# Designing a nanobody against leucyl/phenylalanyl-tRNA--protein transferase

The target is leucyl/phenylalanyl-tRNA--protein transferase from a Rhodobiaceae bacterium.

Target sequence: MPSTPLHTHNTPLSSDIILNAYKIGLFPMADSYTSSTINWIEPKQRGIIDLKEFHIPKKMKSLMRKNKFTIKTNTSLKAVINLCASVDNRKTNTWINKDIINCYAELGRSNICHCIECWYNEDLVGGLYGITIGKAFFGESMFSLVDNASKIALLSLGIILIKYNFKFIDTQFITKHLTQFGAKEIDKEDYIKLLNISIKNHNNFFKLPTDMTSSDLLHEFNQIS

Starting nanobody, numbered sequentially along the chain: QVQLQESGGGLVQAGGSLRLSCAASGNTSNIYWSGWYRQAPGKEREFVASILRRGSTYYADSVKGRFTISRDNAKNTVYLQMNSLKPEDTAVYYCAVVIKDGNVIPNGFIYWGQGTQVTVSS

Co-folded model of the target and the binder:
Amino acid sequence: MPSTPLHTHNTPLSSDIILNAYKIGLFPMADSYTSSTINWIEPKQRGIIDLKEFHIPKKMKSLMRKNKFTIKTNTSLKAVINLCASVDNRKTNTWINKDIINCYAELGRSNICHCIECWYNEDLVGGLYGITIGKAFFGESMFSLVDNASKIALLSLGIILIKYNFKFIDTQFITKHLTQFGAKEIDKEDYIKLLNISIKNHNNFFKLPTDMTSSDLLHEFNQIS
Amino acid sequence: QVQLQESGGGLVQAGGSLRLSCAASGNTSNIYWSGWYRQAPGKEREFVASILRRGSTYYADSVKGRFTISRDNAKNTVYLQMNSLKPEDTAVYYCAVVIKDGNVIPNGFIYWGQGTQVTVSS
Repeated sequence: MPSTPLHTHNTPLSSDIILNAYKIGLFPMADSYTSSTINWIEPKQRGIIDLKEFHIPKKMKSLMRKNKFTIKTNTSLKAVINLCASVDNRKTNTWINKDIINCYAELGRSNICHCIECWYNEDLVGGLYGITIGKAFFGESMFSLVDNASKIALLSLGIILIKYNFKFIDTQFITKHLTQFGAKEIDKEDYIKLLNISIKNHNNFFKLPTDMTSSDLLHEFNQIS
Repeated sequence: QVQLQESGGGLVQAGGSLRLSCAASGNTSNIYWSGWYRQAPGKEREFVASILRRGSTYYADSVKGRFTISRDNAKNTVYLQMNSLKPEDTAVYYCAVVIKDGNVIPNGFIYWGQGTQVTVSS
């Protein structure tokens, strides 16, 4: 459950403000897609996937083997951001606005914001994006145009992050379906400790070879684990 | 621009059937994905079914075997046949389409219908 916002103000948003907020355990949340009001959230309980506890259920392994999704990284960030925003713009509780989206696009140009893409043939059918600071990945949003595409993107992200020695994925909040992948809530104090350790070493870049399938990534996971 | 008009919602007894329609108008030649989402009160919007331009269909586990998505290209209309309806299927159903912009998907273009209420009474 999100906590009460620490403060609300109409200060111009910048990529540096967002990055600095994440470094101290905050994240931004807009009142609506069109609102310029940003709430900085400090949750008492924070959702994470600790990559030491990352788990791919048997059903999802079967889907990753069967599906002919091609997994790509960082080839279509603007499309991923726009699809995530467009799918979410019908929620009663929209927390990403135009200003936040623009900041993430800028961070993409700085190689700080990254995306994972699921392609079926030549069609983008799912994906997610987030930012990296050191060995932490802060998940921002995901979308799915076919069943399970966003879940396969998330599992593919987990595999990639483990390969590059990342510590955790920040999910801000937890949902029931994320627990099957090893997601849990931790209290604020434990989150800050994990965050501080994870952001000390940064500047690692991750990149997939072109044309990897979800099956190829599952095979790599079995070799690493 | 694409505009979507949904129809076919309403009240039905459990075990009954409804057929939702989503008629697309405007610049429809670039649609590569059409689908249905639903949102029950107090819940997040969830995927129901989709159909790709090439005809591949996908269904959420909760509706497999009961719901069928289909498309009539001549009418630019997507249908959701809903059989064996349960009270848990009660939601606002939204159709959506995604288009490509030229050779690449540089910006995702998704268009949403207004939503149609489906209510399944026990």

Every structure described here, and every gain or loss in binding, is computed rather than measured.

## The CDR1 and CDR2 loops

Problem: What does L52I, in the binder's CDR2, do to the starting design?

Solution: The variant ranks worse. L52 rests against target Y120, while the isoleucine variant cannot be placed reliably. The two side chains are equal in size, so shape may matter here.

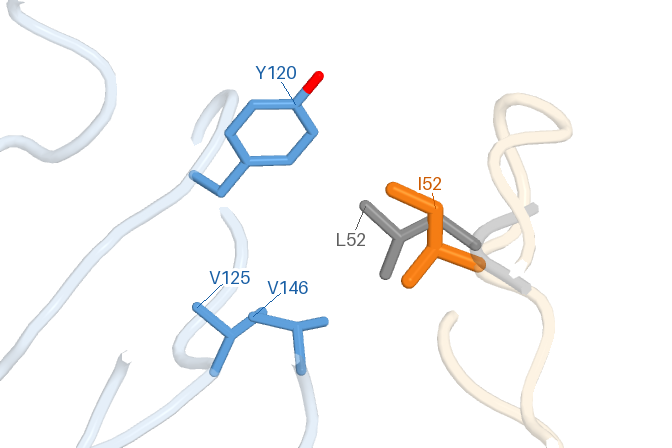
Binder mutation L52I, with the old side chain gray, the new one orange, and target Y120, V125 and V146 blue. In every panel, a dashed line is a polar contact in that particular model; some don't hold up in repeat predictions, and the text doesn't count them.

Problem: How does the binder respond to Y32E in CDR1?

Solution: This is predicted to impair binding severely. Y32 lies against target D123 and hydrogen-bonds to the backbone of target L124. The new pose is uncertain, but glutamate plausibly gives up ring packing and repels the aspartate.

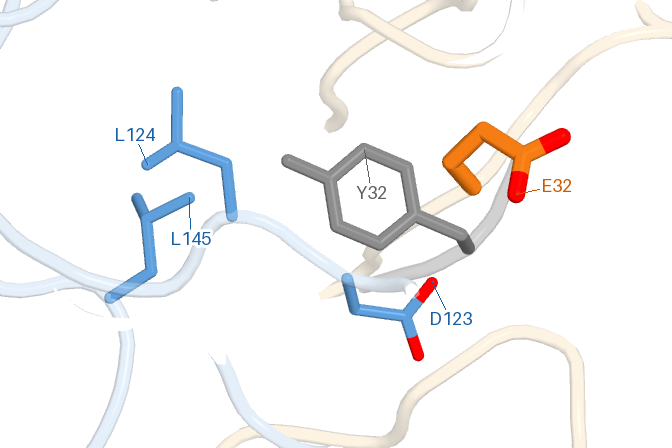
Y32E beside target D123, L124 and L145.

## Across the three loops

Problem: What happens when Y59R in CDR2 joins N107F in CDR3?

Solution: The modelled interaction gets much weaker. In the parent, still the starting design, Y59 only grazes target D147, and N107 target A79. These light contacts do not explain the loss, and the variant has no dependable pose.

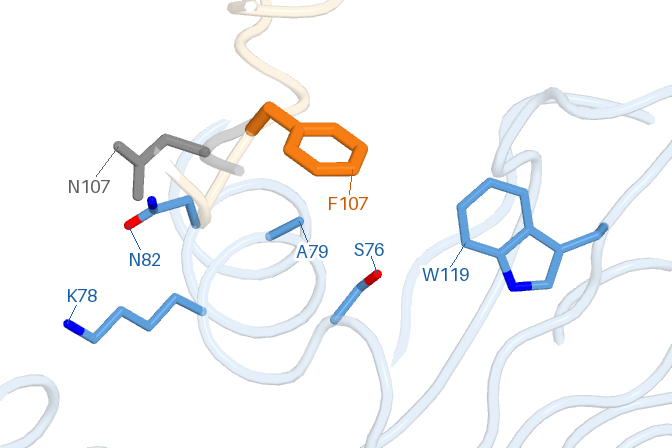
N107F among target K78, A79, N82 and W119.

Problem: How does Y32F in CDR1 fare alongside Y59A in CDR2?

Solution: The pair ranks far worse, and its placement is uncertain. Phenylalanine keeps the ring but lacks a hydroxyl to bond with the backbone of target L124. That bond may matter, although Y59A could also be responsible.

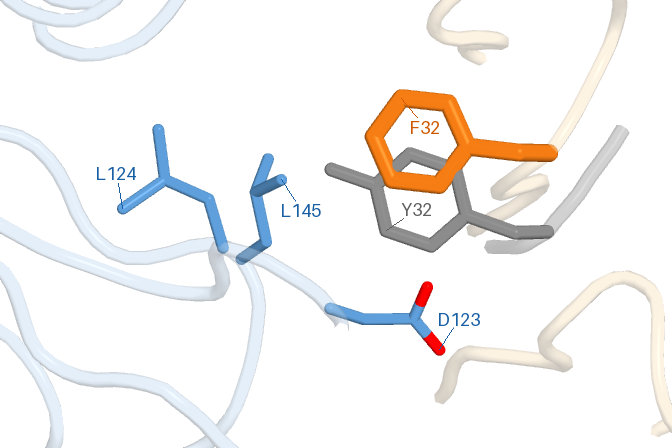
Y32F near target D123, L124 and L145.

Problem: What follows from Y58M in CDR2 with P106V and I110F in CDR3?

Solution: Together they are expected to hurt. In the parent, Y58 contacts target V146, P106 brushes target A79, and I110 sits against target S86 and V87. With three mutations and no trustworthy pose, the cause stays open.

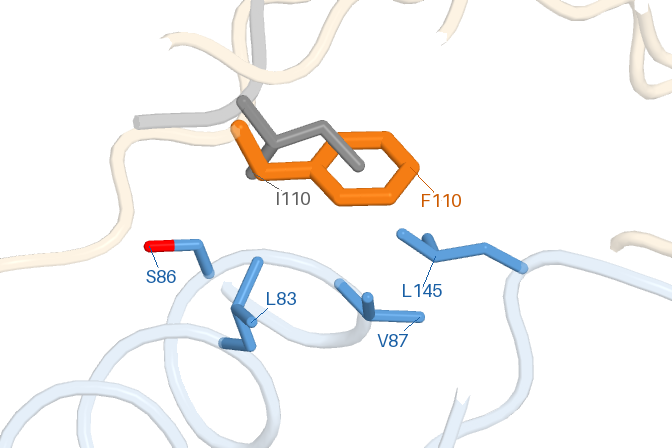
I110F with target L83, S86, V87 and L145.

Problem: What is the effect of L52A in CDR2?

Solution: Predicted binding falls sharply. No reliable pose emerges, but alanine's lone methyl group is probably too short to replace leucine against target Y120.

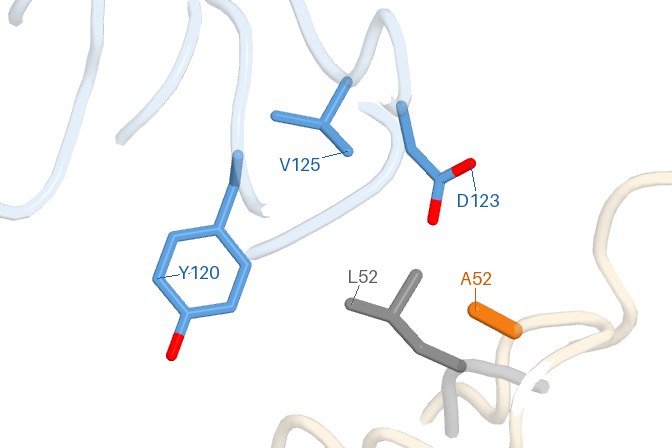
L52A beside target Y120, D123 and V125.

Problem: How does one mutation in each loop, W33M, R54S and P106Y, turn out?

Solution: This variant ranks far worse. The parent's W33 both leans on target L145 and hydrogen-bonds to its backbone, whereas R54 and P106 only skim target N121 and A79, respectively. The new arrangement is uncertain, and no mutation can be singled out.

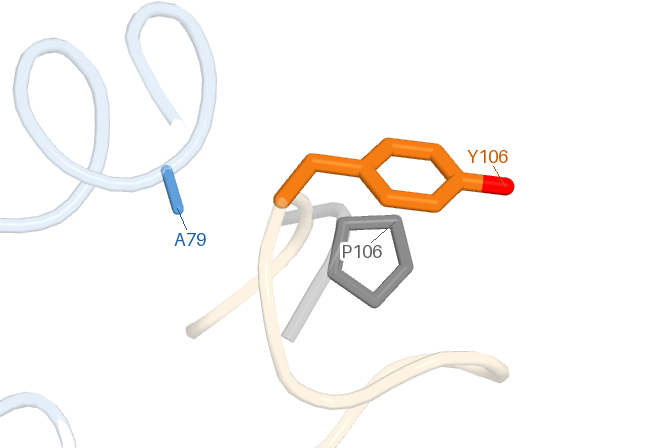
P106Y next to target A79.

Problem: What does I105W do in CDR3?

Solution: It is expected to hurt badly, so the starting design remains the parent. I105 meets A79 on a target helix. Tryptophan may be too bulky there, though there is no reliable pose to confirm this.

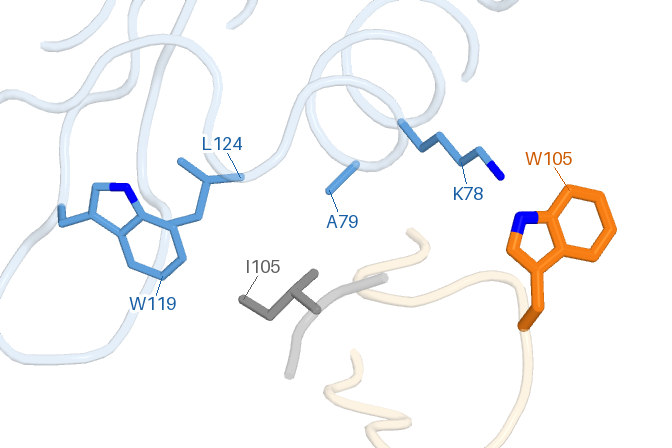
I105W, with the variant laid onto the earlier design's pose, near target K78, A79, W119 and L124.

Problem: How does Y58F in CDR2 compare with the parent?

Solution: It ranks better and becomes the new parent. Y58 contacts target V146, and F58 reaches target Y120 as well, although binder W112 loses its packing against target V87. A ring without the hydroxyl probably suits this largely nonpolar patch.

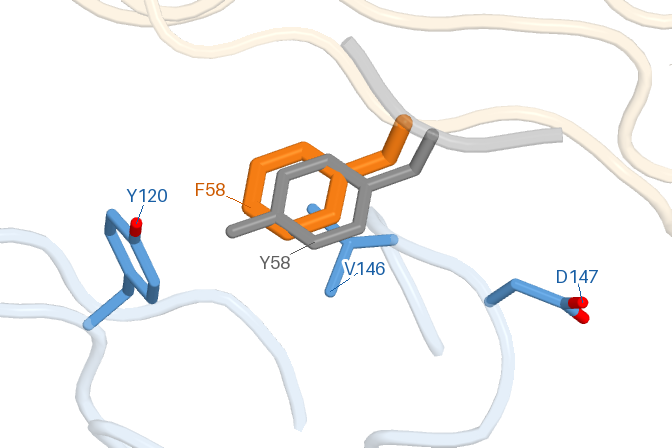
Y58F with target Y120, V146 and D147.

## CDR3 and the target helix

Problem: What comes of pairing K100Y and I110S in CDR3?

Solution: The modelled interaction gets weaker. K100 forms a salt bridge with target D123, whereas Y100 finds no lasting partner. S110 only brushes target S86 and V87, which I110 covers, and binder L52 loses its packing with target Y120. Lost charge pairing and lost hydrophobic surface could both contribute.

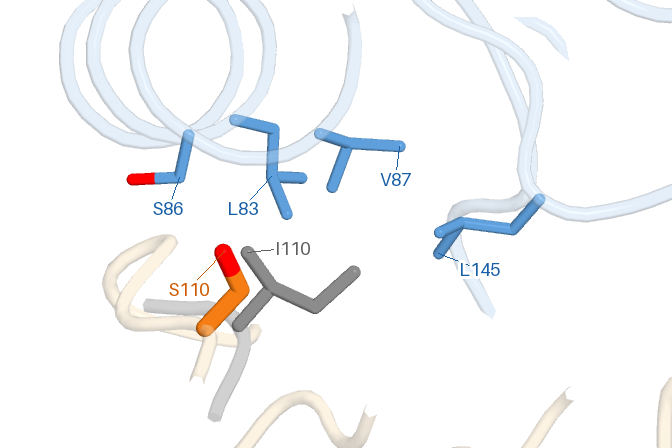
I110S near target L83, S86, V87 and L145.

Problem: How does CDR3 take to I105P?

Solution: The mutation is predicted to improve binding and is carried forward with Y58F. In the parent, I105 now lies against target W119, while P105 merely grazes target T75. These contacts do not explain the gain; proline may favor a useful loop shape by restricting the backbone.

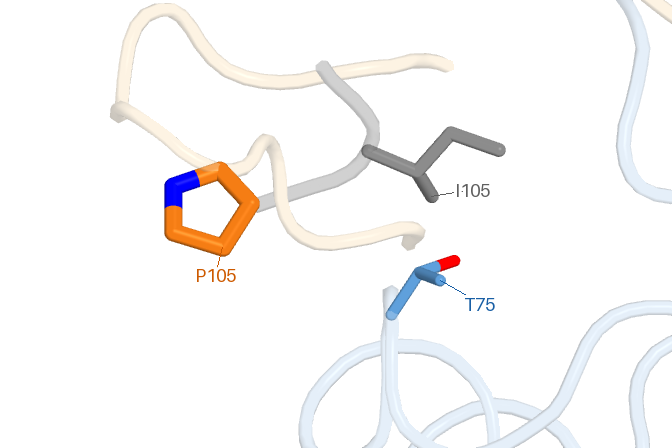
I105P near target T75, with the old binder laid onto the new pose.

Problem: What happens with R54S in CDR2 plus I110K in CDR3?

Solution: The variant ranks far worse. Serine removes the salt bridge that R54 now makes with target E122, and binder R53 loses its bridge to target D123. I110's packing against target S86 and V87 gives way to glancing lysine contacts with target S86 and L145. Either mutation could account for the drop.

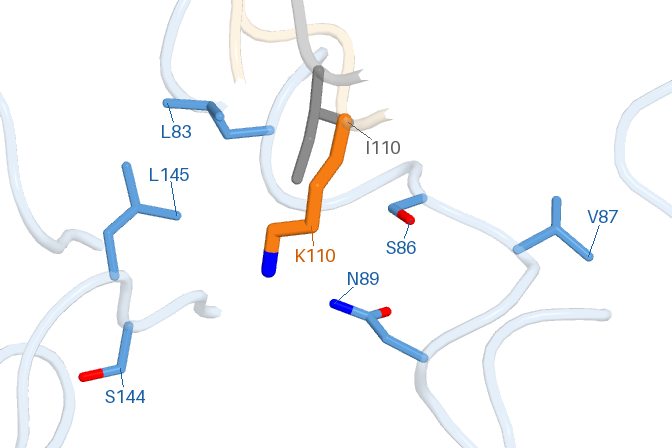
I110K among target L83, S86, V87 and L145.

## The target's strands and neighboring helix

Problem: What is the effect of F58L in CDR2?

Solution: The modelled interaction becomes much weaker. F58 spans target Y120 and V146, but leucine only skims target L145 and D147. The binder shifts: its L52 gains target V146, but R53 and R54 lose their salt bridges and Y37 its bond to the backbone of target S144. The broad ring seems to help hold the binder in position.

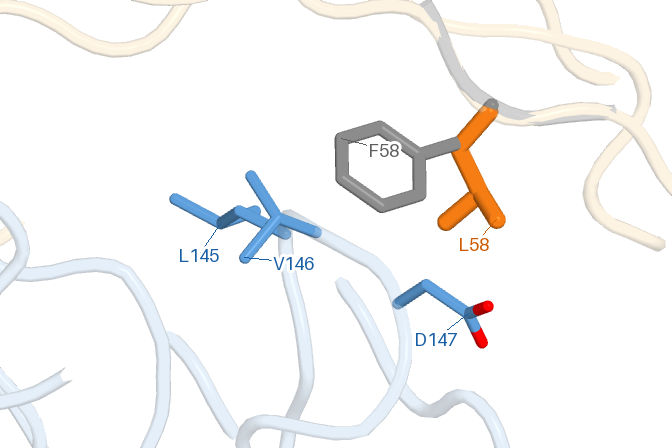
F58L near target L145, V146 and D147, with the old binder laid onto the new pose.

Problem: How does L52Y in CDR2 fare with V104Y and N107D in CDR3?

Solution: The trio is expected to help, and all three enter the parent. Where L52 touches target Y120 and V125, Y52 covers target D123, L124, V125 and V146 and hydrogen-bonds to the L124 backbone. V104 has no consistent partner, but Y104 meets target W119 and E122 and bonds to the backbone of E122 and D123. D107 keeps asparagine's contact with target K78, adding a salt bridge to it and hydrogen bonds to target N82.

The pose shifts too. Among other changes, binder P105 reaches target W119, and binder R53 loses its bridge to target D123. Larger rings and a complementary charge may all contribute, but their shares cannot be separated.

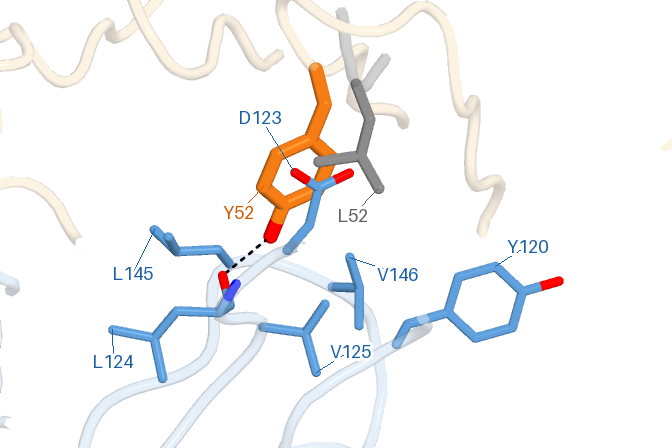
L52Y among target Y120, D123, L124, V125 and V146.

Problem: What do W33M in CDR1 and G108A in CDR3 do together?

Solution: They rank better, and both are kept. M33 still rests on target L145, without tryptophan's hydrogen bond. G108 only brushes target N82 and L83, whereas A108 nestles against target A79 and L83, perhaps filling a small gap with its methyl group.

Nearby hydrogen bonds rearrange: binder Y37 moves from the backbone of target S144 to that of L145, binder S50 lets go of L145, and binder S56 gains target D123. W33M also belongs to an earlier, much poorer variant, so its own effect is unknown.

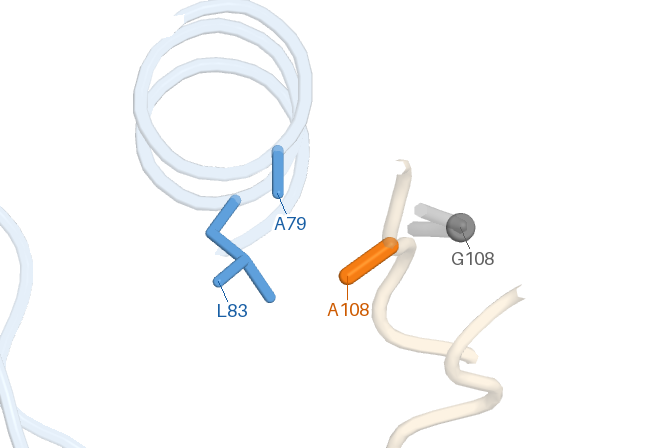
G108A beside target A79 and L83.

Problem: How does I110T in CDR3 compare with this parent?

Solution: It is predicted to impair binding and is not kept. Threonine retains the contacts with target S86 and V87 and adds a hydrogen bond to S86, but no longer reaches target L83. Hydrophobic packing appears to be worth more here than the extra bond.

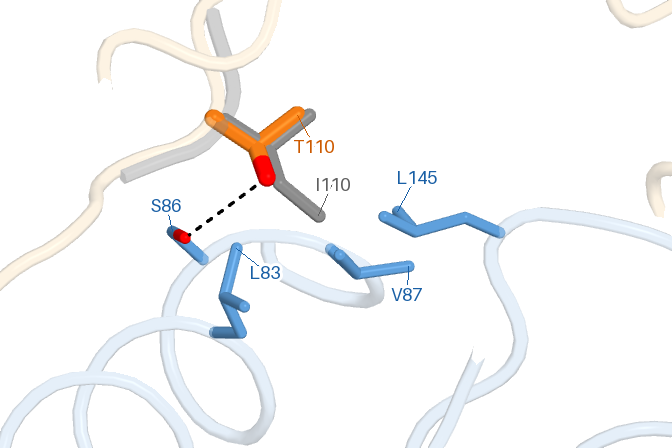
I110T with target L83, S86, V87 and L145.

## The whole interface

The best design carries W33M, L52Y, Y58F, V104Y, I105P, N107D and G108A. It ranks far better than the start, and its interface is predicted with confidence.

Final sequence: QVQLQESGGGLVQAGGSLRLSCAASGNTSNIYMSGWYRQAPGKEREFVASIYRRGSTFYADSVKGRFTISRDNAKNTVYLQMNSLKPEDTAVYYCAVVIKDGNYPPDAFIYWGQGTQVTVSS

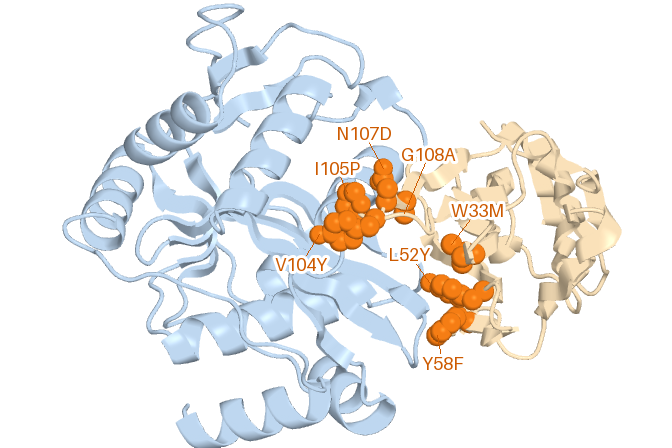
The final complex, with the target pale blue, the binder pale orange, and side chains that differ from the start as orange spheres.

Against target Y120, D123 to V125 and V146, the predictions favor aromatic binder residues: tyrosine at 32 and 52, each bonding to the backbone of target L124, and phenylalanine at 58. Target L145 is met by binder M33, F47 and V98, while framework Y37, R45 and W112 bond to the target backbone.

Along the target helix, they favor nonpolar packing from binder A108 and I110, with proline at 105 in the same loop. The favored design also pairs binder D107 with target K78 and binder R54 with target E122. Only F58 and P105 show a predicted gain individually; the other mutations arrive in groups, and Y104's contacts do not persist in the final model.

The predictions disfavor glutamate at binder position 32, alanine or isoleucine at 52, leucine at 58, tryptophan at 105 and threonine at 110. Every variant that replaces Y32, R54 or I110 ranks worse, though often alongside other mutations.